The starting design is a nanobody aimed at dodecin, a small bacterial flavin-binding protein.

Target sequence: MSVLKVVEIMGNSKESFEDAVNNIVKETSKTVRNIKSVYVKDMQVCVKNNQISEYRVNAKVTFGIDGE

Starting nanobody: QVQLQESGGGTVQPGGSLKLSCSAAPERLSSFKTVGWFRQAPGQEREFVAGILWDIGATYYADSVKGRFTISRDNAMNAVYLQMNSVKAEDTAVYYCAARNVYTLRMSEDDVDYWGQGTQVTVSS

Numbering runs sequentially along each chain. The nanobody's CDR3 loop lies along a target strand, where its Tyr103 and Leu105 form backbone hydrogen bonds with dodecin's Met10. Its CDR2 loop reaches both that strand and a neighbouring helix. All structures and binding effects here are computed, and only experiments could confirm them. Each mutant is built on, and compared with, the leading design at that point: the template.

Does R100G with R106M disrupt the nanobody's association with dodecin?

Result: Yes, association is predicted to suffer. In CDR3, Arg100 only grazes the target's Met10, while Arg106 hydrogen-bonds through its backbone to the target's Asn12. The mutant has no reliable pose, and neither substitution can be singled out.

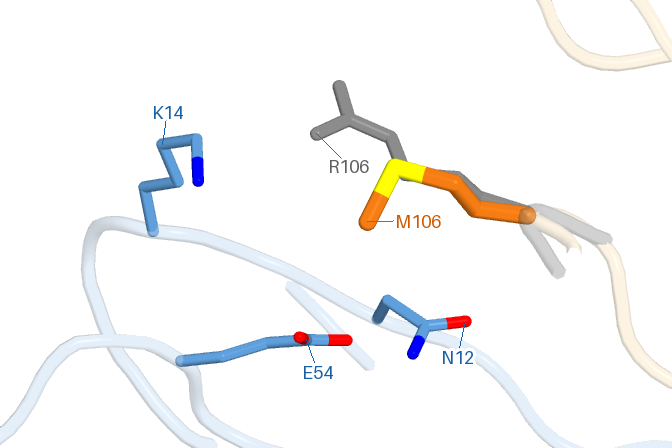
R106M near target Asn12, Lys14 and Glu54, with the old side chain gray, the new one orange and target residues blue. Throughout, dashed lines are the polar contacts of just the one model drawn; a bond that most other predictions lack is treated as absent in the text.

Gain, loss or no change from I56A?

Result: A predicted loss. Ile56 in CDR2 rests against the target's Val7 and Ile9. Alanine is probably too small to cover this hydrophobic patch, and the docking becomes uncertain.

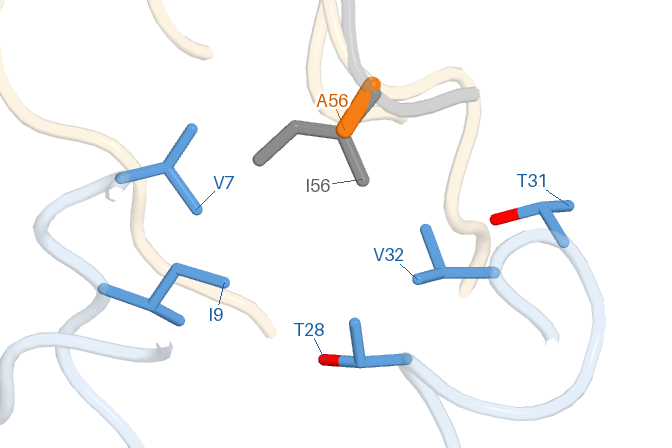
I56A with target Val7, Ile9, Thr28, Thr31 and Val32.

Would you expect L53E with T104S to destabilise the complex?

Result: Yes, the complex is likely destabilised, with no dependable pose. The nanobody's Leu53 meets dodecin's Ile9, and its Thr104 meets Met10. Adding a charge at the former or removing a methyl group from the latter could spoil nonpolar packing.

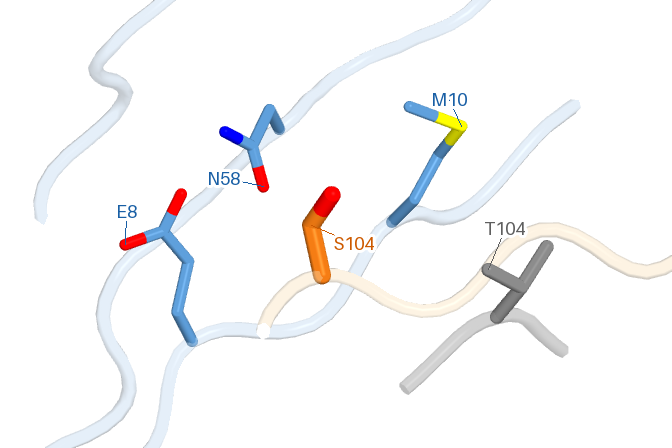
T104S, overlaid on the template's pose, with target Glu8, Met10 and Asn58.

Does R106D disrupt association?

Result: Yes, disruption is predicted. Arg106 sits near the target's similarly charged Lys14, so an acid might seem attractive, yet the mutant cannot be placed reliably. Arginine's hydrogen bond uses its backbone, leaving the side-chain preference unexplained.

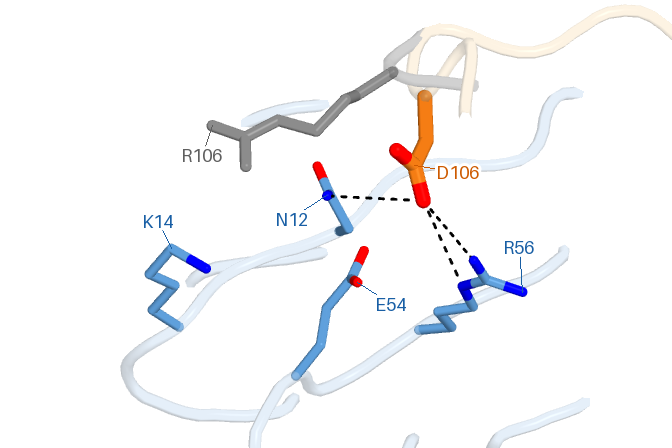
R106D with target Asn12, Lys14, Glu54 and Arg56.

Gain, loss or no change from Y60A with Y103I?

Result: A computed loss, with the pose unresolved. Tyr60 in CDR2 leans on the target helix at Glu27, and Tyr103 covers the strand at Glu8 and Ile9. Losing either ring could be responsible.

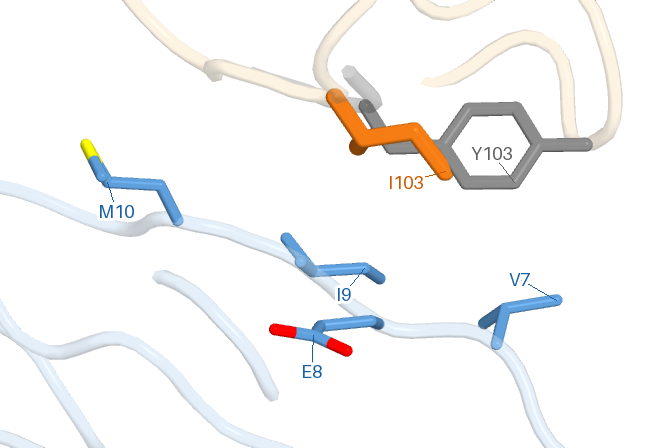
Y103I with target Val7, Glu8, Ile9 and Met10.

Would you expect Y103M with D111L to destabilise the complex?

Result: No, the complex is likely stabilised, and this mutant becomes the template. Met103 keeps the backbone bond and lies against dodecin's Val7 and Ile9. Leu111 gives up aspartate's salt bridge to the target's Arg56 but nestles against that residue and Met10, while the nanobody's Asp110 takes over the bridge. Extra nonpolar contact with the charge pairing preserved may explain the pair's benefit.

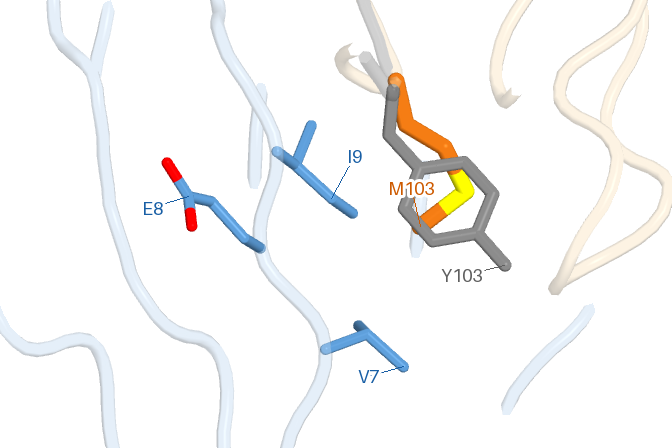
Y103M with target Val7, Glu8 and Ile9.

Does R100I disrupt association?

Result: Yes, the predicted disruption is severe, and no clear pose emerges. Arg100's marginal contact with the target's Met10 cannot explain this. Perhaps it supports the shape of CDR3.

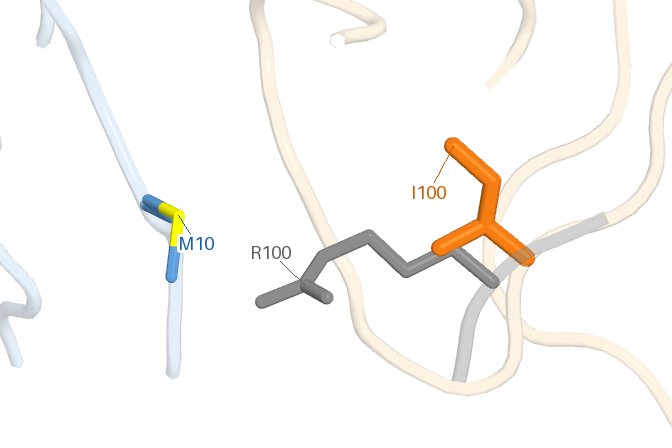
R100I with target Met10.

Gain, loss or no change from M103K with S108Y?

Result: A large predicted loss, leaving the docking unsettled. Lysine would bring a charge to dodecin's Val7 and Ile9, while tyrosine adds bulk where Ser108 hydrogen-bonds to the target's Glu54. Either might be harmful.

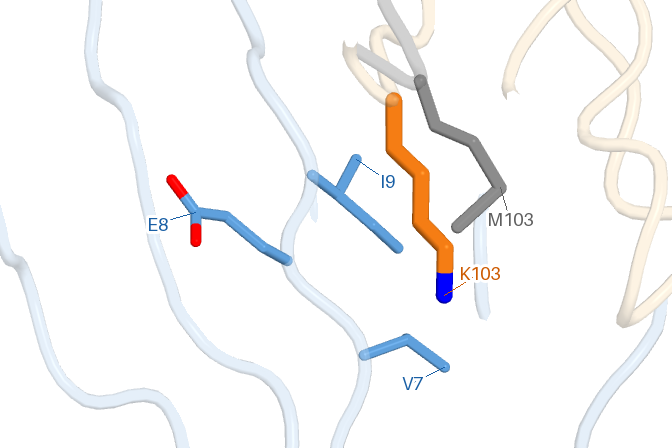
M103K with target Val7, Glu8 and Ile9.

Would you expect D55E with T59K to destabilise the complex?

Result: No, it is likely stabilised, and both CDR2 substitutions join the template. Glu55 brushes the target's Val7, whereas aspartate made no lasting contact. Lys59, like threonine, only skims the target's Glu27. Such light contacts do not account for the improvement.

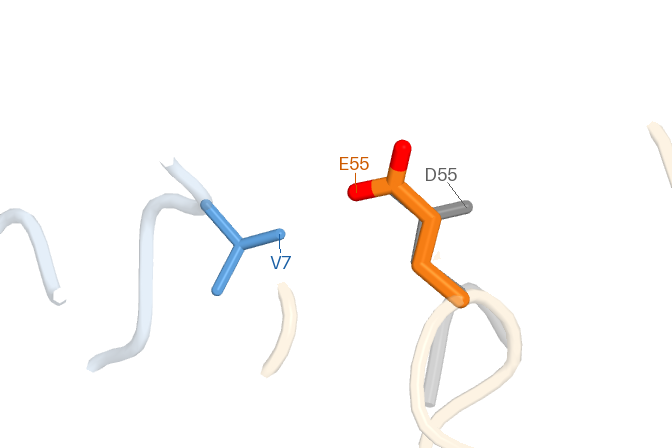
D55E with target Val7.

Does D110S disrupt association?

Result: Yes, it is predicted to do so severely. Neutral serine cannot replace Asp110's salt bridge and scarcely reaches dodecin's Arg56, which suggests that this charge pair is an anchor. The nanobody's Ile56 also slips off the target's Val7.

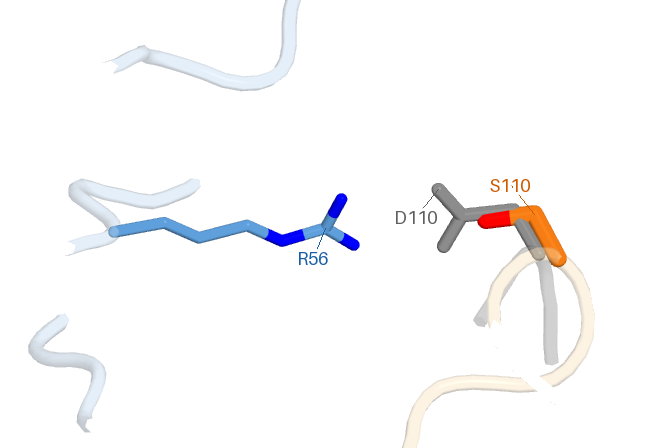
D110S with target Arg56.

Gain, loss or no change from M103L with L111G?

Result: A large computed loss, without a trustworthy pose. Glycine removes the side chain that meets the target's Met10 and Arg56, and branched leucine may fit the strand less well than methionine. Their effects cannot be separated.

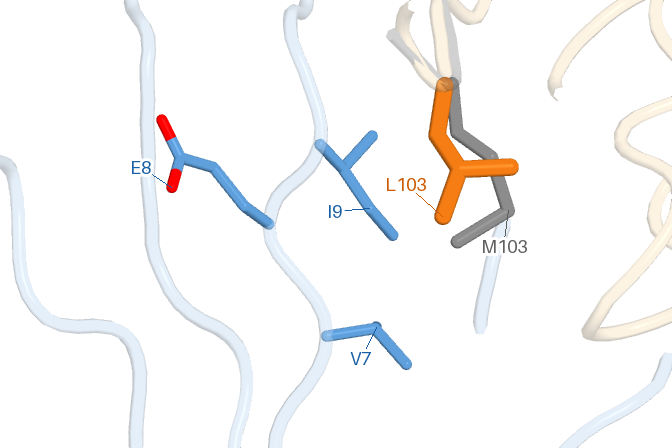
M103L with target Val7, Glu8 and Ile9.

Would you expect V102F to destabilise the complex?

Result: No, it is likely stabilised, and Phe102 enters the template. In CDR3, Val102 hardly reaches dodecin's Met10 and Asn58. The larger ring settles against both, as well as Glu8 and Ile9, apparently covering strand surface that valine leaves open.

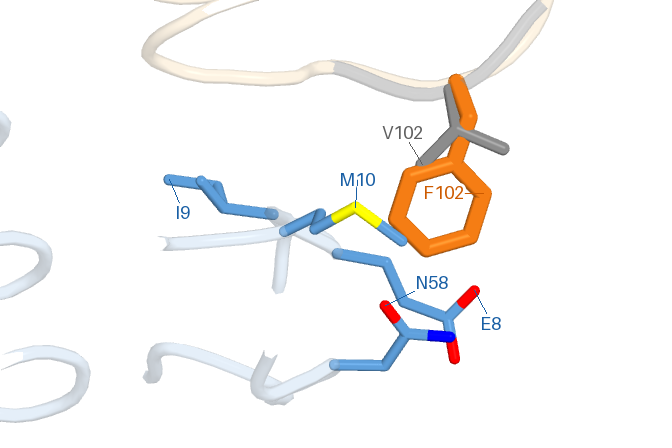
V102F with target Glu8, Ile9, Met10 and Asn58.

Does M103F disrupt association?

Result: Yes, association is predicted to weaken. Phenylalanine keeps the backbone bond but trades the target's Val7 for Glu8, and the nanobody's Leu111 loses touch with Met10. Methionine's slender, flexible chain seems to fit better than a ring.

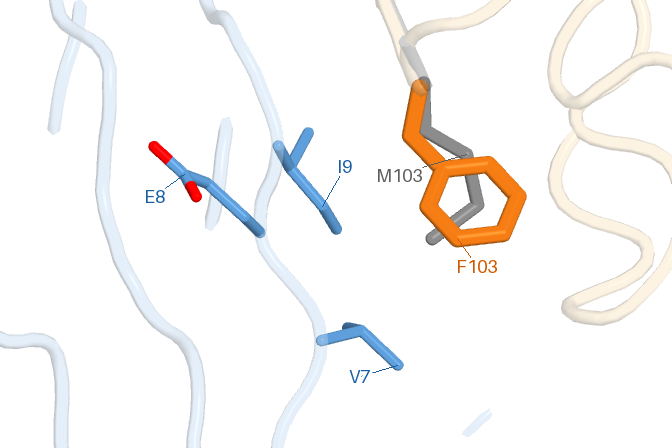
M103F with target Val7, Glu8 and Ile9.

Gain, loss or no change from I56T with A58K?

Result: A large predicted loss, with no convincing placement. Threonine is smaller and more polar than Ile56, which here contacts dodecin's Val7, Thr28 and Val32. That fits the alanine result, although lysine could also crowd the target helix, which Ala58 just grazes.

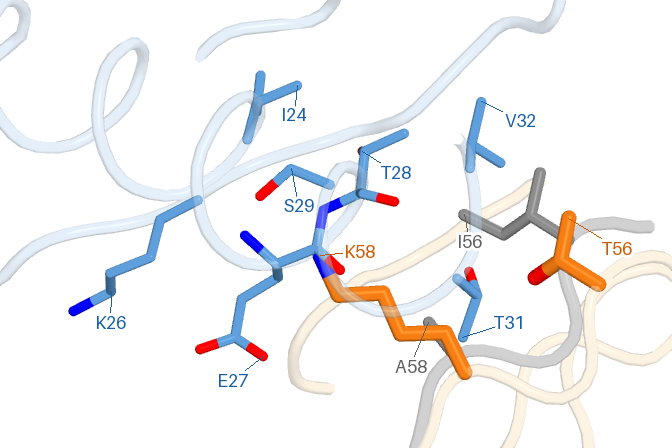
I56T and A58K, overlaid on the template's pose, near target Ile24, Glu27, Thr28, Thr31 and Val32.

Would you expect Y60Q with F102D to destabilise the complex?

Result: Yes, destabilisation is likely. Gln60 stays against the target's Glu27 and adds a hydrogen bond, but Asp102 retains none of phenylalanine's steady contacts. Losing that ring is a plausible cause, though it is not tested alone.

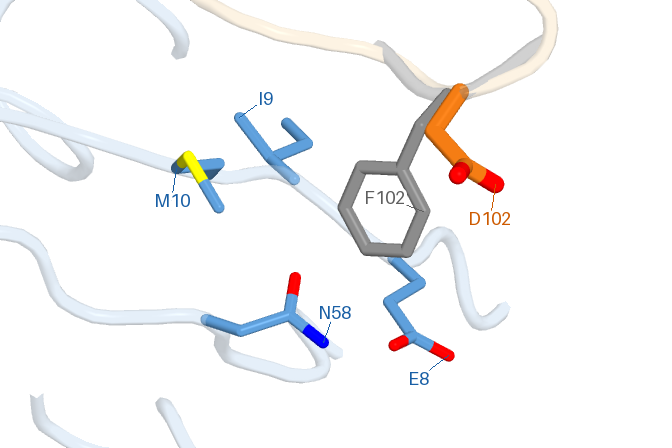
F102D with target Glu8, Ile9, Met10 and Asn58.

Does F102R with L105Q disrupt association?

Result: Yes, severe disruption is predicted. Arg102 swaps broad packing for a salt bridge to dodecin's Glu8. Gln105 hydrogen-bonds to the helix at Ile24 and Thr28 but drops leucine's contacts with Asn23 and Glu27, and the nanobody's Ile56 loosens. The new polar bonds apparently cannot repay the lost packing.

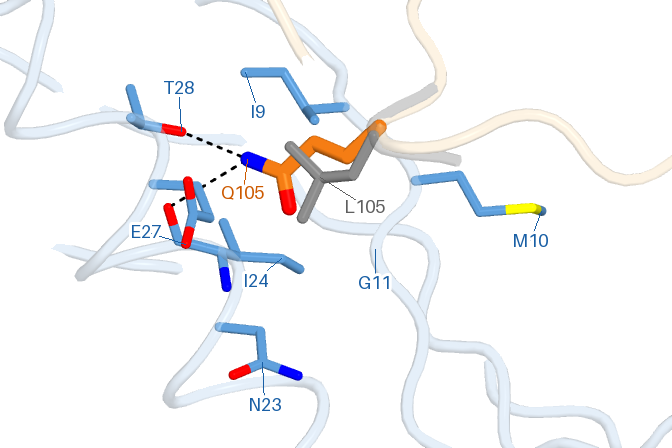
L105Q with target Ile9, Met10, Gly11, Asn23, Ile24, Glu27 and Thr28.

Gain, loss or no change from L105Y?

Result: A predicted gain, so Tyr105 joins the template. Like leucine, it contacts the target's Ile9 and Glu27 and keeps the backbone bond to Met10. It adds hydrogen bonds to Thr28 and, through its backbone, to Asn12. A ring with a polar tip seems to suit this spot between strand and helix, despite some lost contacts here and at the nanobody's Ile56.

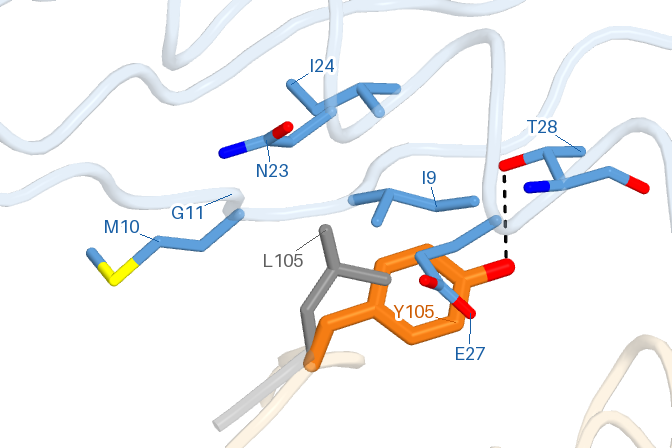
L105Y with target Ile9, Met10, Gly11, Asn23, Ile24, Glu27 and Thr28.

Would you expect A58G with Y60K to destabilise the complex?

Result: Yes, it is likely destabilised. Lys60 replaces tyrosine's packing with a salt bridge to dodecin's Glu27, and Gly58, like alanine, only brushes Thr31. The nanobody's Glu55 gains a bridge to the target's Lys5, but Ile56 leaves Val7 and Tyr105 loses its bond to Asn12. The missing ring or a floppier CDR2 could be responsible.

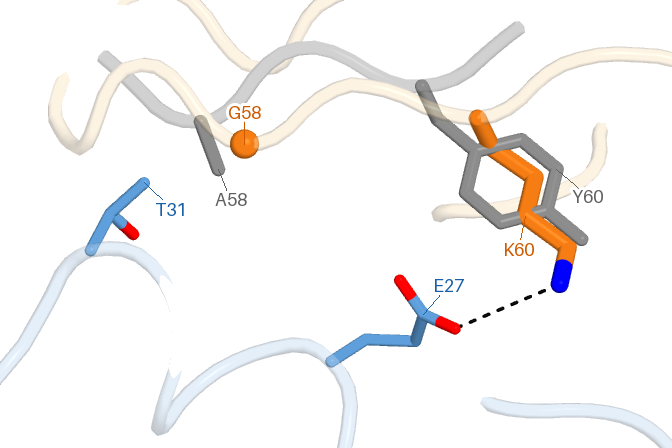
Y60K and A58G with target Glu27 and Thr31.

The best design overall carries D55E, T59K, V102F, Y103M, L105Y and D111L. It is predicted to bind far better than the starting nanobody, through a confidently modelled interface.

Final nanobody: QVQLQESGGGTVQPGGSLKLSCSAAPERLSSFKTVGWFRQAPGQEREFVAGILWEIGAKYYADSVKGRFTISRDNAMNAVYLQMNSVKAEDTAVYYCAARNFMTYRMSEDLVDYWGQGTQVTVSS

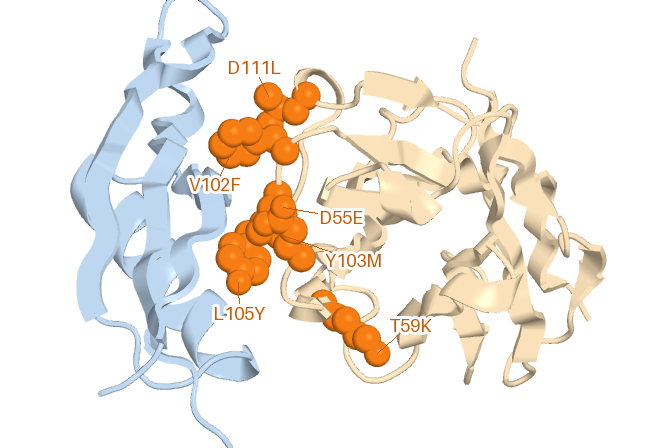
The whole final complex, with dodecin pale blue, the nanobody pale orange and side chains that differ from the start as orange spheres.

What does dodecin want from a binder? The predictions favour a CDR3 that forms backbone bonds with the target's Met10 and Asn12 and covers the strand from Val7 to Met10 with nonpolar side chains. On the nanobody, that means an aromatic ring at 102, flexible methionine at 103 and a substantial hydrophobic residue such as isoleucine at 56. Tyrosine at 105 links to the target helix, and an acid at 110 pairs with the target's Arg56, with leucine at 111 alongside. Tyr60 is worth keeping, although it is only ever changed alongside another residue.

The predictions argue against shrinking Ile56, neutralising Asp110, putting a ring at 103, or replacing Arg100 or Arg106, whose side chains contribute little visible contact. They also discourage trading packing for charge: mutants that do so at 60 or 102, each with a second substitution, fare worse even when a new salt bridge forms.